The starting design was a nanobody (VHH) against a YlbF family regulator from Eubacteriales, and it had no reliably predicted position on this target. The structures and binding effects described here all came from computation, and none was measured in an experiment.

Target sequence: MRQVINESKQLNEHIRASEEYRTYLRTKQALLENEELSRHLQEFRAKNYELQNRQGVNPYDEMIELTREYDELLHNSVVSDFLQAEQQICKLLQRVFDSIAEGLEFDYINE

Starting nanobody: QVQLQESGGGLVQAGGSLKLSCTASGLLLFIKLMGWFRQIARKKREFVASINLKSGTINYLDSVKGRFIISRDDAKNTLYLQMNSLKPEDTAVYYCAAALNIYGPLSPNWYDYWGQGTQVTVSS

In silico complex, binder last:
């Protein structure tokens, strides 16, 4: 048990040193230094989360309107760089978990 | 690795129906969205339908609303697109896609995994 935990801590160190994580931190810092962009992106995320978690079917018109409302924000270079960096760190983590689970004889994990 | 494989495409006369399938394999724990996109040669991929895997929230492109039905079978890790009342303008390569986030279900840029596509051809 202790050896596995120590190796997992080393993996965490490697993830933190990765280009994906360092880019995420750099783009996040650039975004946070612009208080208006940060506030605007937070507003978008809250509205987007609410629409994505609504019960029922087909909030398409509301998603179109949200996209139009925030189009300029989402194409701002500082915001776009951050969101793409966040996407890339998520992909790295998915690959890490794929590697951890490879070859283990368990039932599939459902969400 | 997450892999997506489409099937069910083909040639059909206008007014006909097809059912597309997309089987997902690999560790799916972090997949938040799945959807269908379509592409006419050399044009941008067009959103068709999406489903949020946690909430069940569904989006449809307006031009397919009422004709296409997205559904899923979690036991088989399979996403479906039932396409009814097909029109020649529905002719395209249809792609299954999956996303690790929920930022923009309508934009192909936010989808992280893609299948190879299946051709749907609707003759007049």
């Amino acid at each position: 048990m202790r050896q596995v935990i120590n190796e997992s801590k080393q993996l965490n160190e490697h993830i933190r040193a990765s280009e994906e994580y360092r880019t995420y931190l750099r783009t996040k810092q650039a975004l946070l230094e612009n208080e208006e962009l940060s506030r605007h992106l937070q507003e978008f995320r809250a509205k987007n989360y609410e629409l994505q978690n609504r019960q029922g079917v087909n909030p398409y018109d509301e998603m179109i309107e949200l996209t139009r409302e925030y189009d300029e924000l989402l194409h701002n270079s500082v915001v776009s760089d951050f969101l793409q960096a966040e996407q890339q760190i998520c992909k790295l983590l998915q690959r890490v978990f794929d590697s951890i689970a490879e070859g283990l004889e368990f039932d599939y994990i459902n969400e | 690795q997450v892999q997506l494989q489409e099937s069910g495409g083909g040639l059909v006369q206008a007014g006909g129906s097809l059912k597309l399938s997309c089987t997902a394999s690999g560790l799916l724990l972090f997949i938040k969205l799945m959807g269908w996109f379509r592409q006419i040669a050399r044009k941008k991929r067009e959103f068709v339908a999406s489903i949020n895997l946690k909430s069940g929230t569904i989006n449809y492109l307006d031009s397919v609303k009422g004709r296409f039905i997205i559904s899923r079978d979690d036991a088989k890790n399979t996403l479906y697109l039932q396409m009814n009342s097909l029109k020649p303008e529905d002719t395209a390569v249809y792609y299954c896609a999956a996303a690790l986030n929920i930022y923009g279900p309508l934009s192909p840029n936010w989808y992280d995994y893609w299948g190879q596509g299946t051709q749907v051809t609707v003759s007049s």

Residues were numbered sequentially along each chain, not by an antibody scheme. All mutations were in the nanobody, and each mutant was made from and compared with the working design, the best one up to that point.

The first mutant, L106->M/Y111->R, changed two CDR3 residues with no established target partners. It was inferior by the score. Its placement was also uncertain, so contacts could not explain the result.

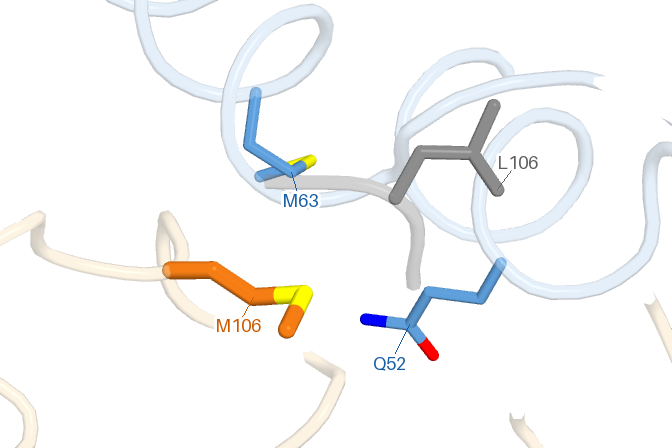
L106->M near target Q52 and M63, with the old binder overlaid on the new pose (old side chain gray, new one orange, target residues blue). In every panel, a dashed line is a polar contact in that particular model; the text counts only contacts that most of the models share.

L100->N/D112->G made a hydrophobic CDR3 position polar and removed a negative charge, both at sites with unresolved contacts. Predicted binding was weaker, and no dependable pose emerged.

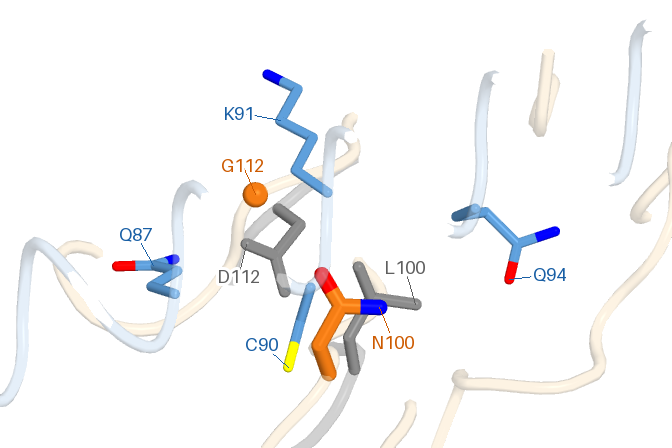
L100->N/D112->G beside target Q87, C90, K91 and Q94.

Y103->D/D112->R exchanged a CDR3 aromatic ring for an acid and reversed the charge at position 112. This mutant proved inferior by the score and could not be placed with confidence.

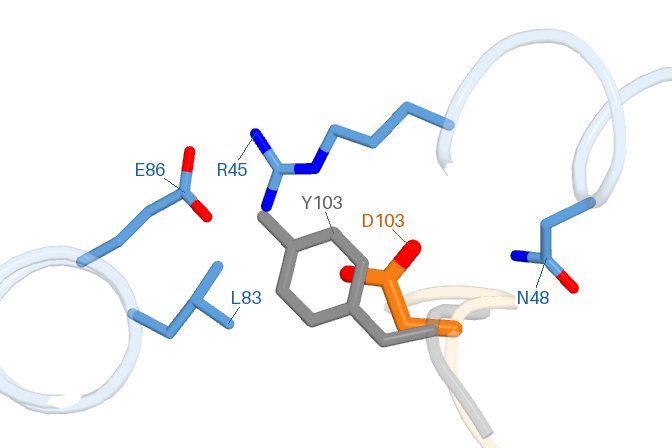
Y103->D with target R45, N48, L83 and E86.

In F30->S/L106->R, hydrophobic residues of CDR1 and CDR3, neither with a known partner, became polar and charged respectively. Predicted binding weakened, and the binding mode remained unresolved.

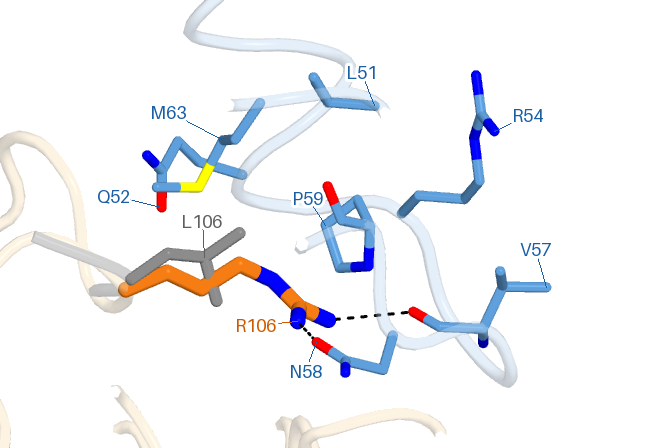
L106->R near target Q52, R54, P59 and M63, with the old binder overlaid on the new pose.

I58->S/P105->S/L106->F shortened a CDR2 side chain, removed a rigid CDR3 proline and enlarged its neighbor. The combination was inferior by the score, with no trustworthy structure to suggest why.

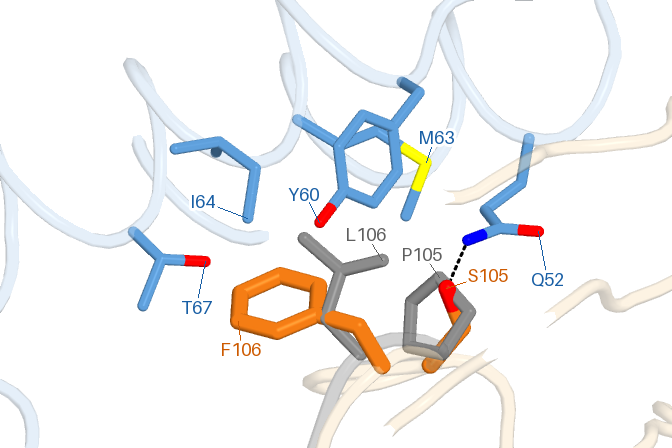
P105->S/L106->F among target Q52, Y60, M63, I64 and T67.

I58->Y/L100->T put hydroxyl-bearing side chains at two aliphatic positions whose contacts were undefined. Predicted binding was essentially unchanged, and the starting nanobody remained the working design. The mutant did adopt a defined pose, with its T100 against target C90 and K91 and its Y58 grazing target V57, N58 and P59.

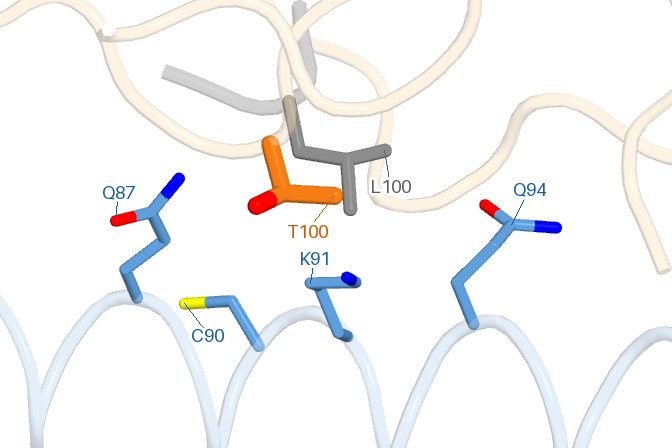
L100->T beside target Q87, C90, K91 and Q94.

G56->F/L106->V added a ring to CDR2 and trimmed the CDR3 leucine, again without known prior contacts. The result was weaker predicted binding and an uncertain placement.

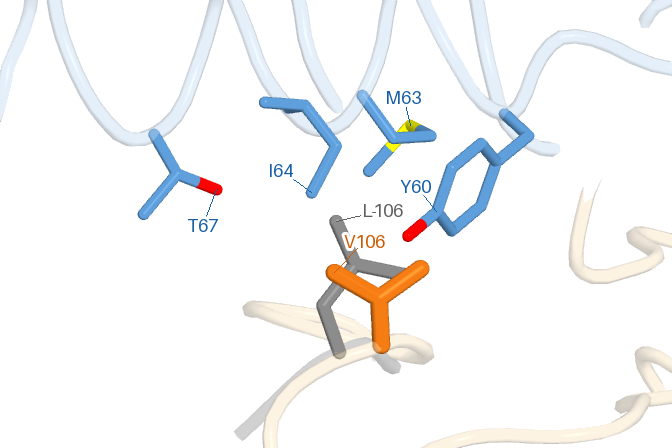
L106->V with target Y60, M63, I64 and T67.

L29->S/F30->N replaced adjacent hydrophobic CDR1 residues, neither with an assigned partner, by small polar ones. The mutant was superior by the score and became the working design. In its well-defined pose, N30 hydrogen-bonded to target Q94, while S29 made no persistent contact. The new bond and a less hydrophobic loop surface may both have helped, but the mutations were not tested separately.

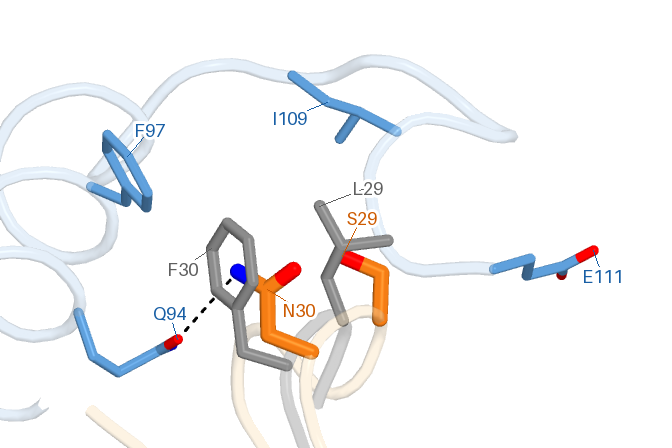
L29->S/F30->N with target Q94, F97, I109 and E111.

L28->I/Y103->E came next. L28 had no stable target contact, whereas Y103 lay against target L83 and E86, hydrogen-bonded to R45 and E86, and bonded to N48 through its backbone. Predicted binding was weaker, and the pose became uncertain. A glutamate would lack the ring's packing and might be repelled by target E86.

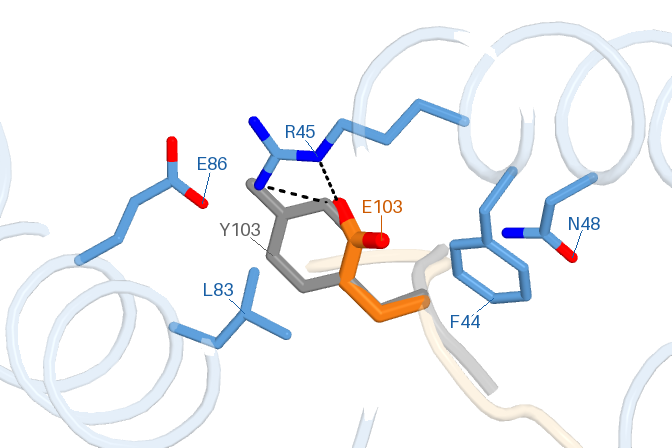
Y103->E among target F44, R45, N48, L83 and E86.

Y103->M/L106->E altered the same tyrosine along with L106, which rested on target Y60, M63 and I64. This mutant was far inferior by the score and had no reliable pose. Methionine lacks the tyrosine's hydrogen-bonding hydroxyl, and a charge probably suited the hydrophobic patch beneath position 106 poorly.

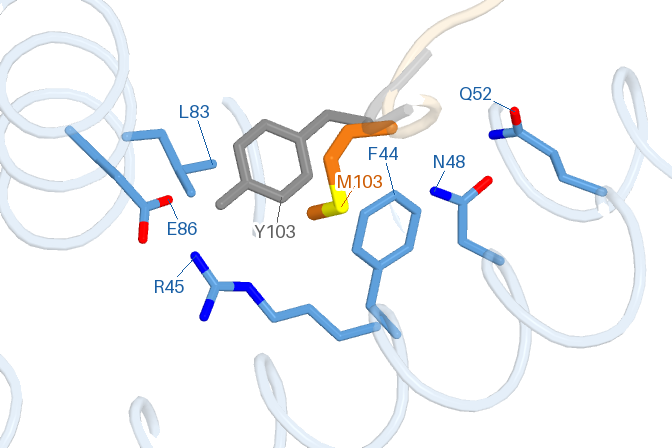
Y103->M near target R45, N48, L83 and E86, with the mutant overlaid on the earlier design's pose.

W110->V/D112->L replaced a tryptophan lying against target L83 and Q87, and an aspartate that hydrogen-bonded to target Q87 and, through its backbone, to K91. Predicted binding became much weaker, and the nanobody could no longer be placed. Losing the broad ring and the carboxylate together plausibly loosened the hold of CDR3 on this helix.

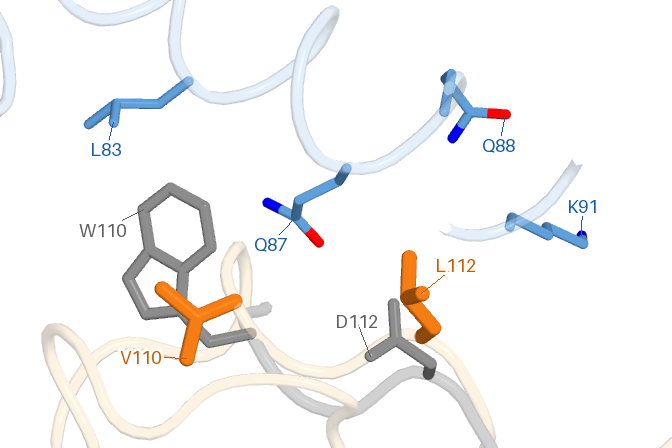
W110->V/D112->L beside target L83, Q87, Q88 and K91.

N52->V/I58->T/G104->I spanned CDR2 and CDR3. N52 had hydrogen-bonded to the backbone of target Q52, I58 had brushed target V57, N58 and P59, and G104 had only just reached target Q52. Predicted binding was stronger, and all three mutations were carried forward. V52 now packed against target Q52, T58 formed backbone-to-backbone hydrogen bonds with target G56 and N58, and I104 reached target L74. Nearby, nanobody N59 shifted from target P59 and Y60 to N58 and M63. Added hydrophobic packing and backbone pairing were both plausible contributors.

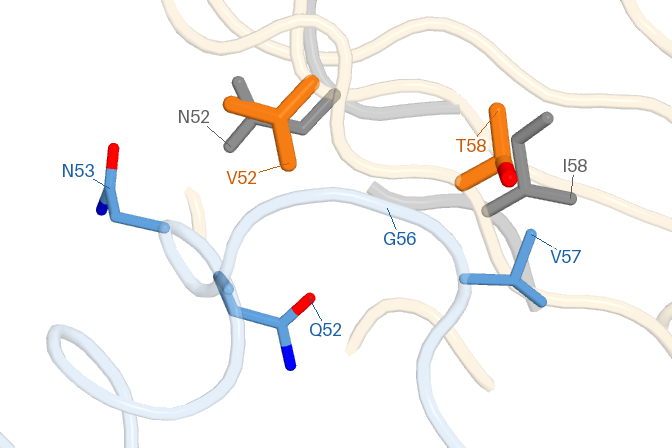
N52->V/I58->T with target Q52, N53, G56 and V57.

I102->G/L106->N changed an isoleucine that contacted target Q52 and made a backbone hydrogen bond to N48, together with the leucine on the hydrophobic patch. By the score, the mutant was inferior. G102 made only a backbone bond to target Q52, and N106 kept target Y60 but lost M63 and I64. The backbone pairing of nanobody T58 also disappeared. Reduced nonpolar contact was a likely cause.

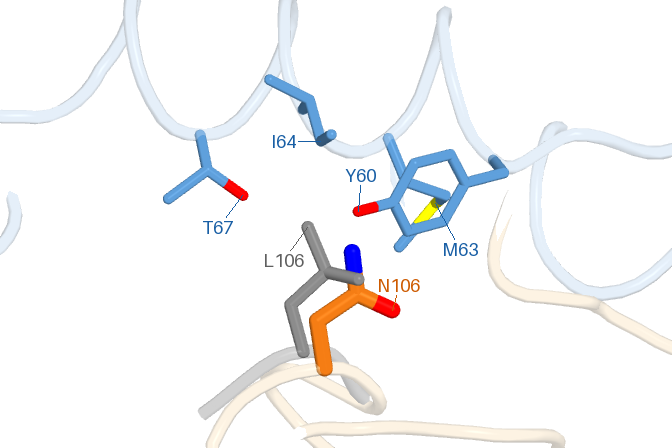
L106->N with target Y60, M63, I64 and T67.

N30->Y/L106->W placed large aromatics at the position bonded to target Q94 and the one covering target Y60, M63 and I64. The score was comparable, so the working design was retained. Y30 lay against target Q94 and F97, while W106 contacted target M63 and L66 and hydrogen-bonded to T67. These gains may have been offset by the lost Q94 bond and by packing lost at nanobody T57, N59 and L61.

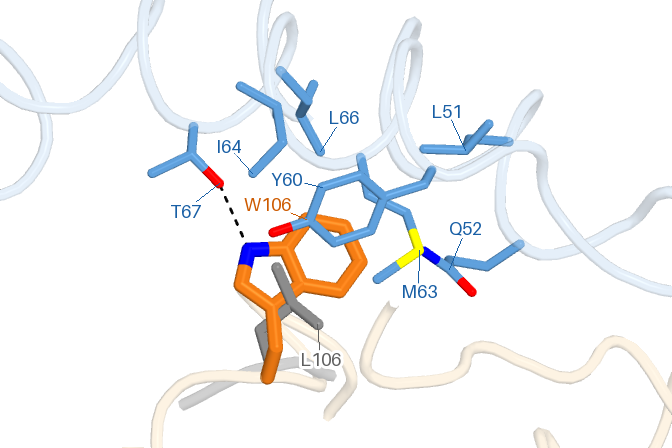
L106->W among target Y60, M63, I64, L66 and T67.

N101->R/Y111->S changed residues in marginal contact with target C90 and Q87, respectively. Predicted binding was far weaker, even though R101 packed against target E86 and C90 and formed a salt bridge with E86. S111 still skimmed target Q87, but nanobody Y103 lost its packing against target L83. The arginine may have disturbed Y103, or the ring at 111 may have supported the loop; the contacts alone did not explain so large a drop.

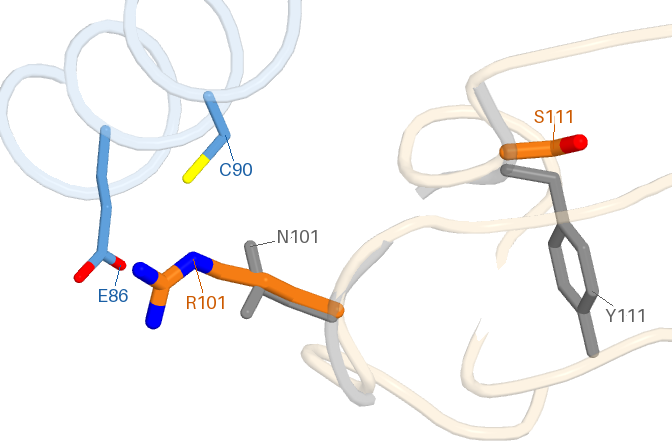
N101->R/Y111->S with target E86 and C90.

I104->F/Y113->H enlarged the residue resting on target L74 and replaced a tyrosine at the fringe of target K91 and Q94. The mutant was markedly inferior by the score, and its pose was unresolved. The space near target L74 may not have accommodated a rigid ring, although an effect of H113 could not be excluded.

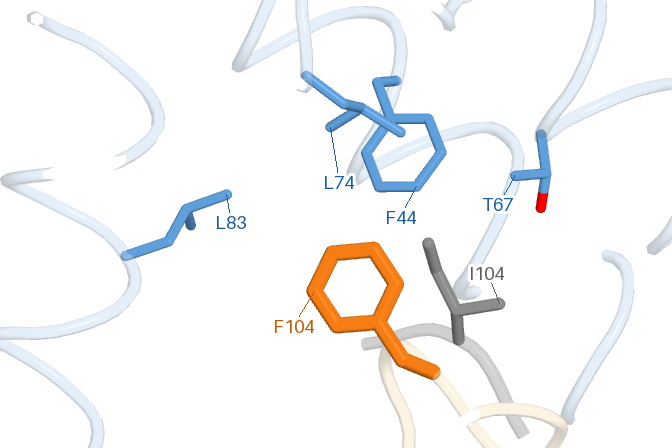
I104->F among target F44, T67, L74 and L83.

T58->I/L106->K restored isoleucine at the position paired with the backbone of target G56 and N58, and substituted lysine for the leucine on target Y60, M63 and I64. Weaker predicted binding followed. I58 made only glancing contacts, and K106 lay along target M63, I64 and T67 without packing against Y60. The lost backbone pairing and a charge beside a nonpolar surface could each have contributed.

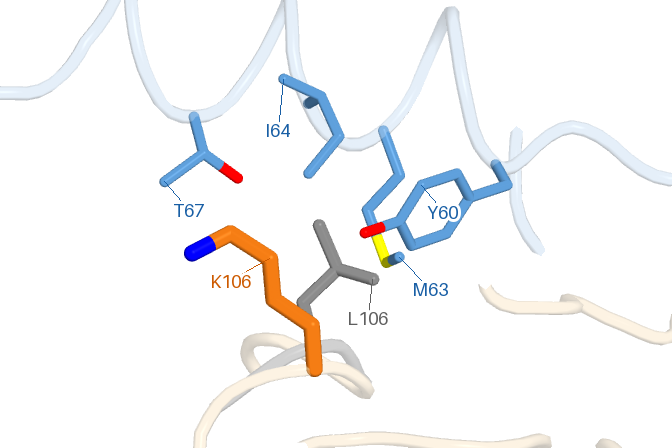
L106->K with target Y60, M63, I64 and T67.

I102->V/Y111->W shortened the residue contacting target N48 and Q52 and enlarged the aromatic that skimmed target Q87. This mutant was superior by the score and replaced the working design. Both positions kept the same contacts, which therefore did not explain the gain. Elsewhere, nanobody S55 and T57 gave up hydrogen bonds to the backbone of target Q52, with S55 now bonding to target N53 and T57 packing against it. The loops may have settled into a better fit.

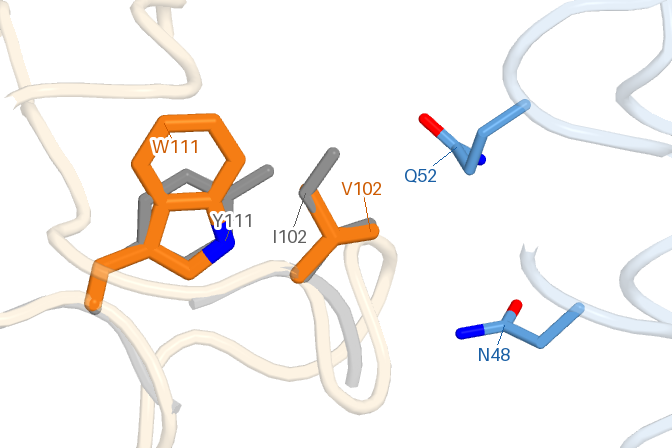
I102->V/Y111->W with target N48 and Q52.

L100->F/N109->G altered a leucine seated against target C90, K91 and Q94, and an asparagine whose backbone hydrogen-bonded to target Q87. Predicted binding weakened sharply. F100 no longer contacted target Q94, G109 lost the hydrogen bond, and nanobody V102 and Y103 lost packing against target Q52, E86 and Q87. The bulkier ring, the more flexible glycine or both probably displaced CDR3.

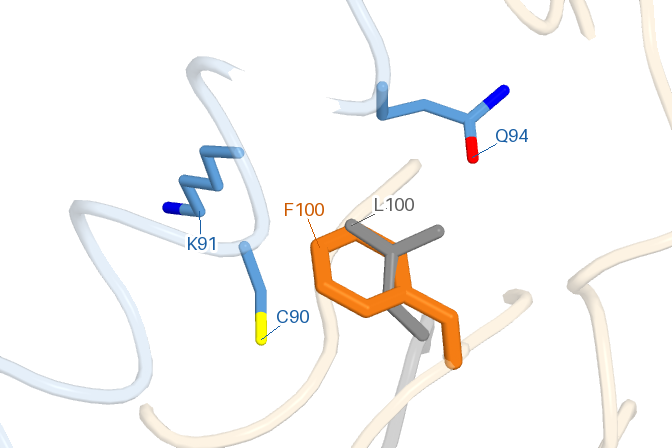
L100->F beside target C90, K91 and Q94.

The best design overall thus carried L29->S/F30->N/N52->V/I58->T/I102->V/G104->I/Y111->W. It was far superior to the starting nanobody by the score, and its interface was predicted with confidence.

Final nanobody: QVQLQESGGGLVQAGGSLKLSCTASGLLSNIKLMGWFRQIARKKREFVASIVLKSGTTNYLDSVKGRFIISRDDAKNTLYLQMNSLKPEDTAVYYCAAALNVYIPLSPNWWDYWGQGTQVTVSS

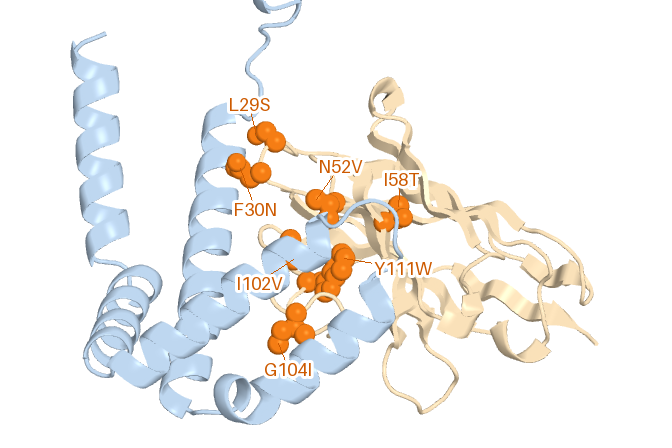
The final complex, with the target pale blue, the nanobody pale orange and side chains that differ from the start as orange spheres.

The predictions favored a binder whose CDR3 covered this largely helical site with aromatic and medium-sized aliphatic side chains. Tyrosine at 103 packed against target L83, E86 and Q87 while hydrogen-bonding to E86, and tryptophan at 110 covered target L83, Q84 and Q87. Leucine at 100 met target C90, K91 and Q94, valine at 102 met Q52, isoleucine at 104 met L74, and leucine at 106 met Y60, M63 and I64. Around this core, the favored design had valine at 52 against target Q52 and small polar residues that formed hydrogen bonds: nanobody N30 to target Q94, S55 to target N53, N59 to the backbone of target Y60, and D112 to target Q87. Framework residues F47 and L61 added packing against target Y60.

The predictions disfavored mutants that put a charged or small polar residue at 106, replaced Y103, removed W110 and D112, introduced phenylalanine at 100 or 104, or introduced glycine into CDR3. A new salt bridge to target E86 was not enough to improve predicted binding. Because every mutant combined mutations, these preferences for individual positions remained inferences.